# Designing a minibinder against Bifidobacterium WhiB

A loop tryptophan stood out at this site on the transcriptional regulator WhiB from Bifidobacterium, on a surface that mixed aromatic, polar and charged side chains. The binder was a helical miniprotein of 89 residues.

Target sequence, possibly one domain of the protein: MSSAFDWRAKAACRDKDPELFFPVGNTGAAYQQIEEAKSVCRTCKVIDACLKCALDTNQDYGVWGGLSEDERRALKRRAMRARRSASMQLG

Starting binder: PSLVERLRIIAENSDDIAELKRGIKDGIIYVRDNPWEQMRLADRVAAGDPEAEREFDYHDREKHATMHILKAINRRIERRKAELAAAAQ

Every structure and outcome here reflects how a prediction model saw the interface, and none was measured in a lab.

At the start, binder helix 2 ran from target P18, E19 and F22 past that tryptophan, W64, to W7 and R8. Helix 3 met target T57, Q59, D60, Y61 and V24. Each candidate was made from the best design so far and compared with it.

## Helix 2 along target R8 and F22

W36Q, in binder helix 2, was computed to be favorable. The tryptophan had lain against target F5, W7, R8 and C53, whereas glutamine kept only F5 and R8, and binder K63 eased away from target Q59. The bulky indole may have fitted poorly, though the contacts alone did not explain the gain. This became the best design so far.

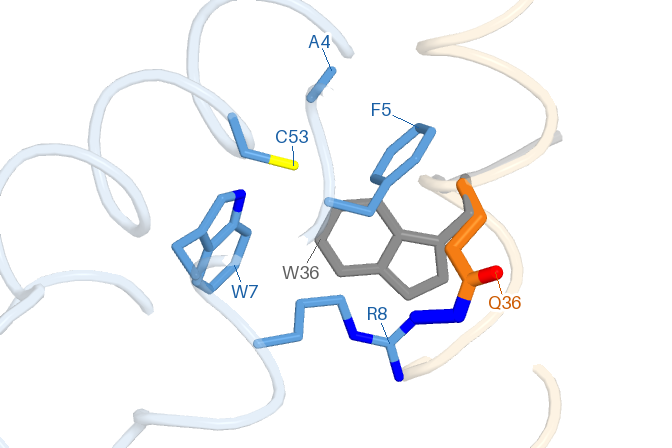
W36Q near target F5, W7, R8 and C53, with the old side chain gray, the new one orange and target residues blue. Each close-up shows one of several predicted models, with close polar atoms joined by dashes; some don't hold up in repeat predictions, and the text doesn't count them.

The helix 2 changes I24L, I28A and R32D came out far behind in the prediction. Binder I24 had touched target E19, I28 had covered P18, E19 and F22, and R32 had rested on F22 near the like-charged R8. The candidate could not be placed reliably, so its contacts were unknown. Stripping nonpolar cover from F22 was a plausible cause, but no single change could be blamed.

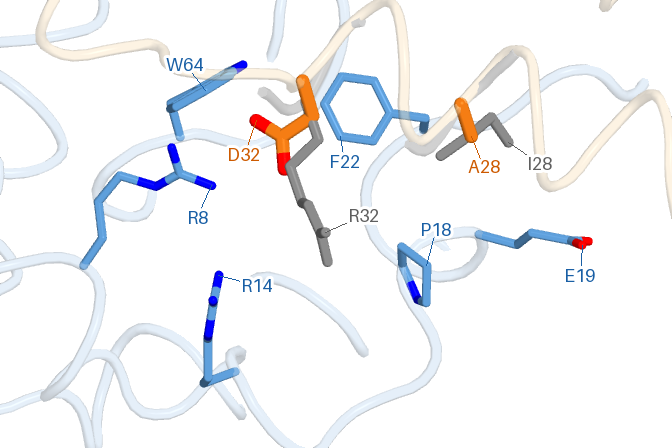
R32D and I28A, laid onto the earlier pose, near target R8, P18, E19 and F22.

With D33N, also in helix 2, computed binding went down. The aspartate had formed a salt bridge with target R8, which asparagine only grazed. Since the two side chains are similar in shape, the lost charge was the likely reason.

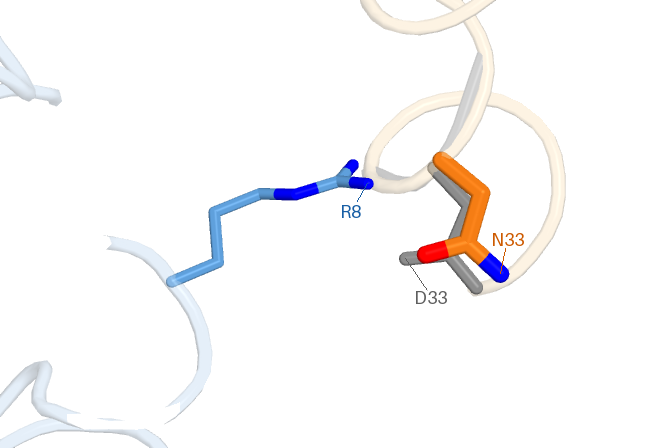
D33N beside target R8.

D33Q was predicted to be harmful. The longer, neutral glutamine gave up the bridge to target R8 and found no lasting contact, while binder P35 lost target T57. Extra reach apparently could not replace charge.

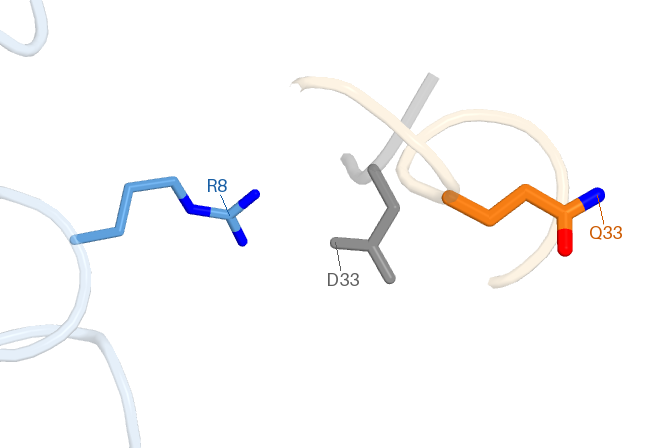
D33Q with target R8.

The D33Y candidate was expected to be a much weaker binder. Tyrosine leaned against target R8 but could not form a salt bridge, and the bridge from binder K25 to target D17 also disappeared. These losses probably outweighed the new contacts of binder K63 with target Q59 and the T57 backbone.

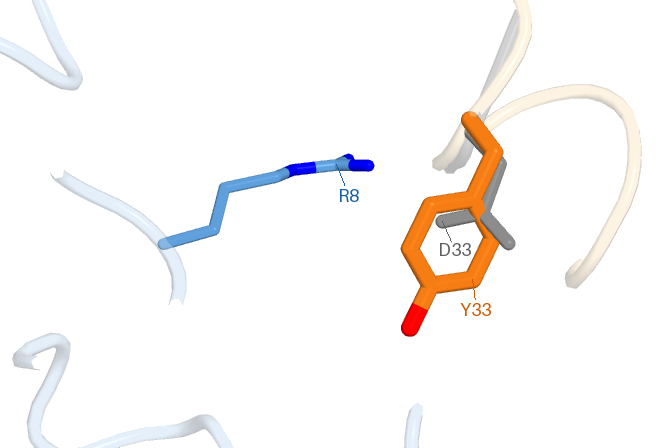
D33Y next to target R8.

Pairing I28A with D33N was computed to be unfavorable. Alanine kept target P18 and E19 but fell short of F22, and asparagine offered R8 a hydrogen bond in place of the salt bridge. Binder I29 picked up target P18 and binder M67 reached F22, evidently without making up the difference.

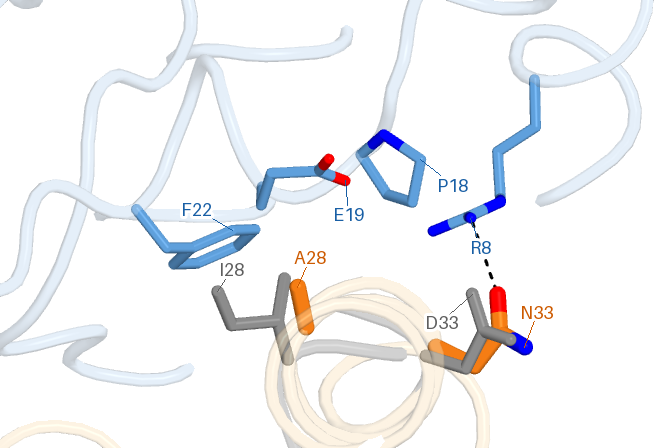
I28A and D33N with target R8, P18, E19 and F22.

I28V, combined with D60E in binder helix 3, left computed binding about level and was not kept. Valine, still branched and nonpolar, retained target P18, E19 and F22. Binder D60 had only skimmed target T57 and N58; glutamate settled against N58 but lay near the like charge of the target's own D60.

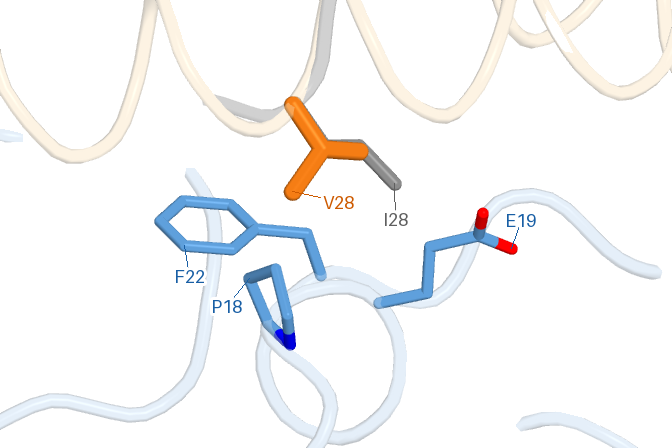
I28V facing target P18, E19 and F22.

## Around target W7, Q59 and W64

Together, V4I, D33E and Q36Y came out behind in the prediction. Binder position 4, in helix 1, stayed clear of the target, and glutamate preserved the bridge to target R8. Tyrosine kept R8 and exchanged target F5 for W7, while binder R40 reached F5. The contacts gave no clear cause, but keeping the salt bridge was not enough.

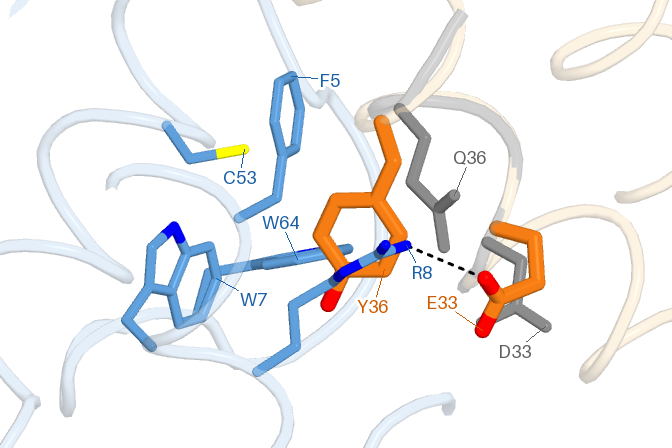
Q36Y and D33E among target F5, W7, R8 and W64.

Together, V4I, P35A and M39F came out ahead in the prediction. In helix 2, methionine had touched target F5, C53 and T57; phenylalanine nestled among W7, C53, A54, T57, Q59 and W64. Alanine kept W64 but gave up the proline's contacts with T57 and Q59. Binder I4 stayed off the interface, and binder K25 lost a salt bridge to target E19. The ring plausibly filled a partly aromatic hollow, with alanine making room, although neither change was tested alone. All three were carried forward.

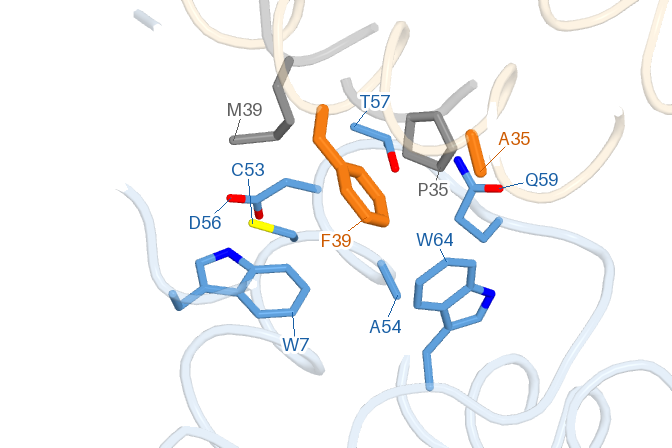
M39F and P35A with target W7, C53, A54, T57, Q59 and W64.

Q36Y with K63Q was predicted to be helpful. At binder position 36, tyrosine gave up glutamine's hydrogen bond to target R8, stayed against that arginine and added W64. In helix 3, Q63 kept the lysine's hydrogen bond to target Q59 without its charge. Tyrosine had met W7 in the earlier candidate, so its value may have depended on the new neighbors A35 and F39, though K63Q could also have supplied the gain. Both changes entered the best design so far.

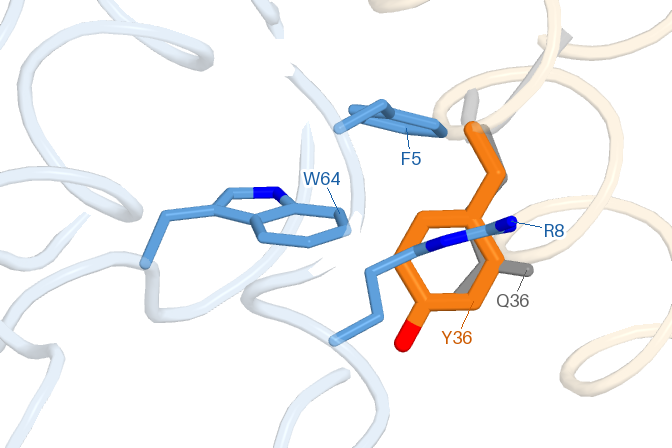
Q36Y beside target F5, R8 and W64.

## Target F22 and positions outside the interface

R32Q, in helix 2, was predicted to be harmless but no improvement, and was not adopted. Arginine had lain against target F22, and glutamine touched both F22 and P18. That contact seemed not to require a positive charge.

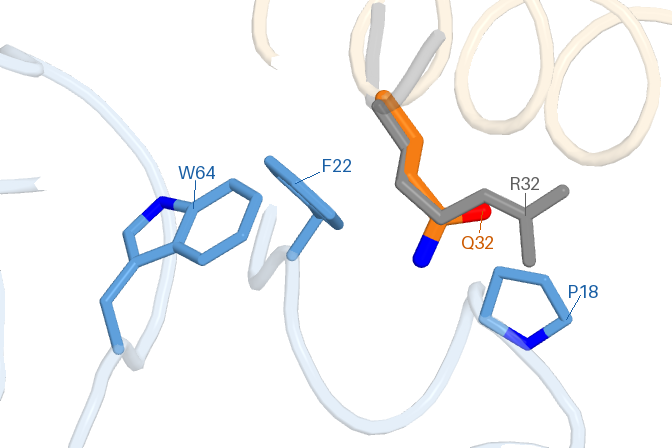
R32Q near target P18, F22 and W64.

Computed binding hardly moved with binder changes A18E and E19L in helix 2 and R79E in helix 3. None of these positions held a target contact before or after, which probably explained why their charges mattered little. The changes were left behind.

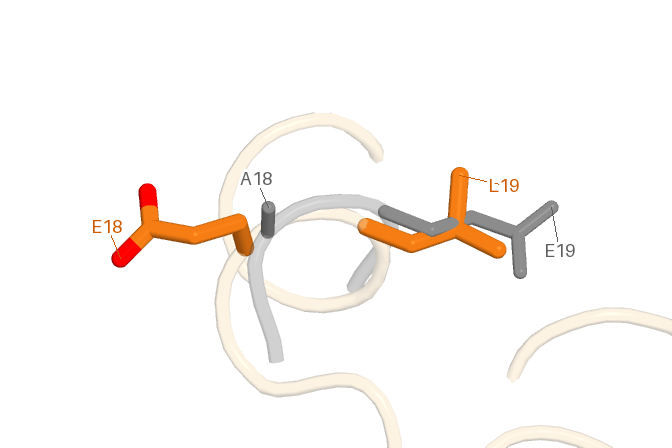
Binder changes A18E and E19L, with no target residue close enough to draw.

## Helices 2 and 3 from target T57 to V24

F56L, in helix 3, came out about even in the prediction, so F56 stayed. Both side chains rested against target T57, suggesting that a nonpolar group served here without being aromatic.

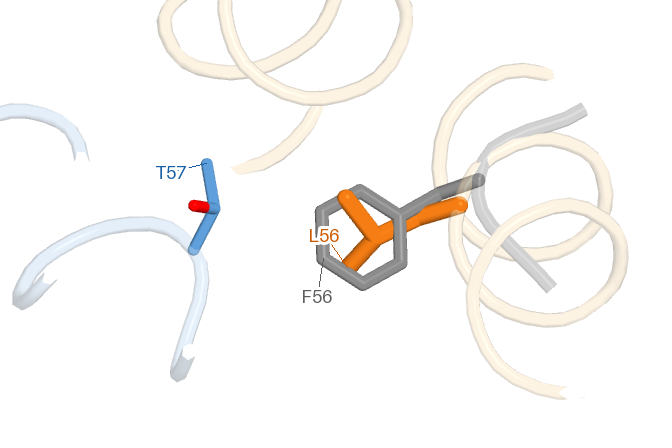
F56L against target T57.

The candidate carrying Y36T and N74V was expected to be a weaker binder. Threonine kept target R8 but lost W64, while valine in helix 3 met target V24 as asparagine had. Binder Q63 traded its hydrogen bond to target Q59 for contact with Y61, and binder H64 sat less closely against target D60. Losing the aromatic contact was a reasonable, though unisolated, explanation.

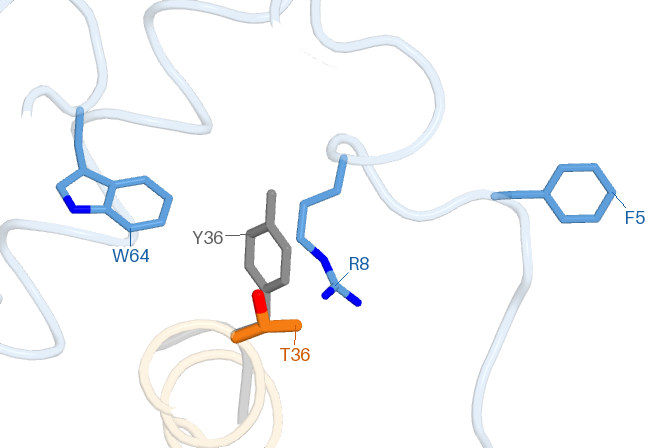
Y36T with target F5, R8 and W64.

Computed binding went down with R32K, A42V and N74I. Lysine still touched target F22, and isoleucine still touched V24. In helix 2, A42 had only brushed target T57, whereas valine pressed against D56 and T57. Crowding there was possible, but the contacts did not identify the cause.

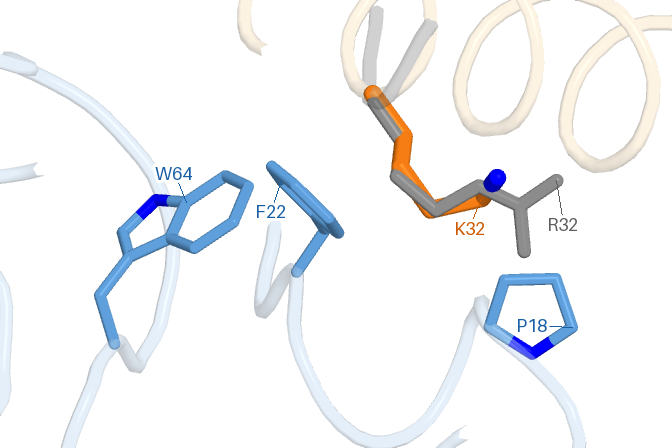
R32K near target P18, F22 and W64.

I28V alone was computed to be neutral, and I28 was retained. Valine again matched isoleucine's contacts with target P18, E19 and F22, so the extra carbon appeared dispensable.

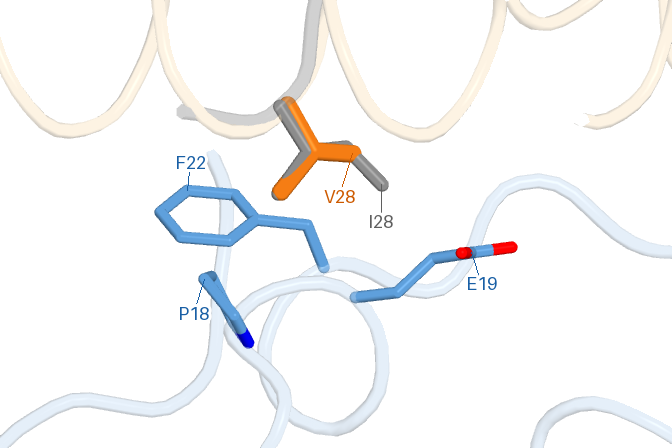
I28V alongside target P18, E19 and F22.

The helix 3 changes F56H, M67L and N74H were predicted to be very harmful. H56 lost target T57, although L67 kept target Y61 and H74 kept V24. The binder shifted: its V31 left target F22, Y36 left W64, and Q38 lost its hydrogen bond to Q59. New salt bridges, from binder K21 to target E19 and binder D33 to target R8, did not compensate. The more polar histidine at 56 may have removed a support, but the other changes could have contributed.

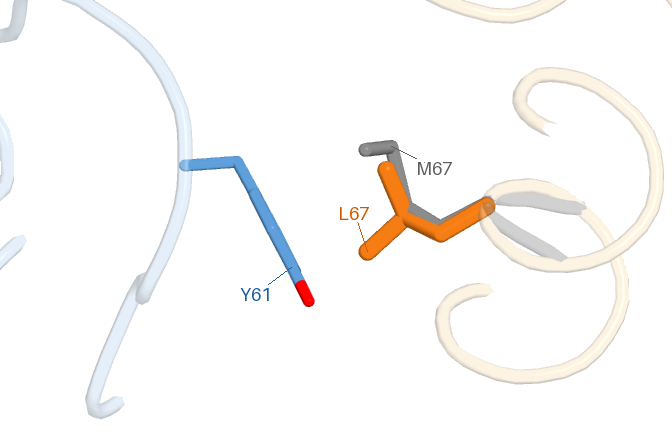
M67L beside target Y61, with the old binder laid onto the new pose.

K71R, in helix 3, made no appreciable difference to computed binding and was not kept. Lysine had lain against target V24; arginine only skirted V24, Y61 and E69, while binder Q63 gained Y61. The broader charged group formed no salt bridge with E69.

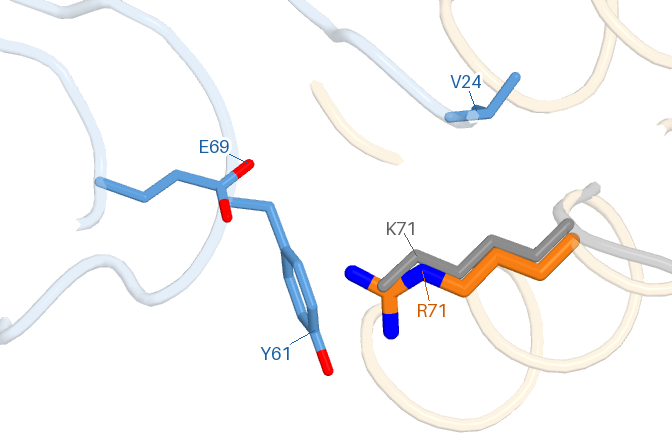
K71R near target V24, Y61 and E69.

## The whole interface

The best design overall came from the Q36Y and K63Q candidate. It differed from the start by V4I, P35A, W36Y, M39F and K63Q, had a confidently modelled interface, and was expected to be a far stronger binder.

Final binder: PSLIERLRIIAENSDDIAELKRGIKDGIIYVRDNAYEQFRLADRVAAGDPEAEREFDYHDREQHATMHILKAINRRIERRKAELAAAAQ

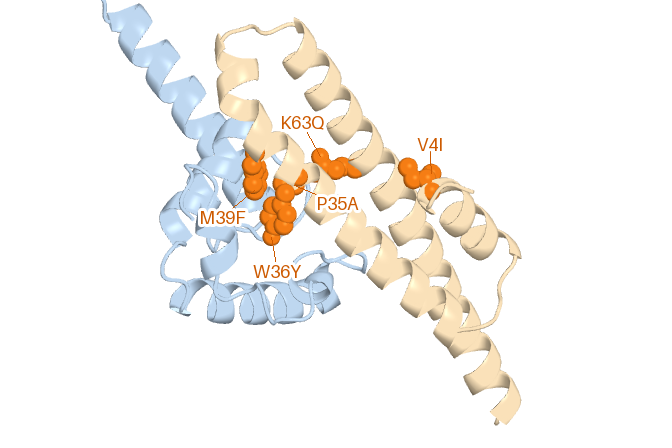
The final complex, with the target pale blue, the binder pale orange and side chains that differ from the start as orange spheres.

On binder helix 2, the predictions favored an aromatic F39 among target W7, C53 and W64, with a small A35 and an aromatic Y36 against W64, all supported as combinations. They also favored a branched nonpolar residue at 28, isoleucine or valine, covering target F22 together with V31 and an arginine or glutamine at 32. Aspartate at 33 beat its neutral replacements while it bridged to target R8, though that bridge was absent from the final model.

The favored design also offered target Q59 hydrogen bonds from Q38 and Q63, and target T57 a nonpolar residue at 56, phenylalanine or leucine. Binder H64 bonded to target D60 and joined M67 against Y61, while binder K71 and N74 lay along target V24.

The predictions argued against tryptophan at binder position 36 in the starting context, and against combinations that cut 28 to alanine, put aspartate at 32, shrank 36 to threonine or placed histidine at 56. Every candidate that replaced N74 also fell behind, though always with other changes present.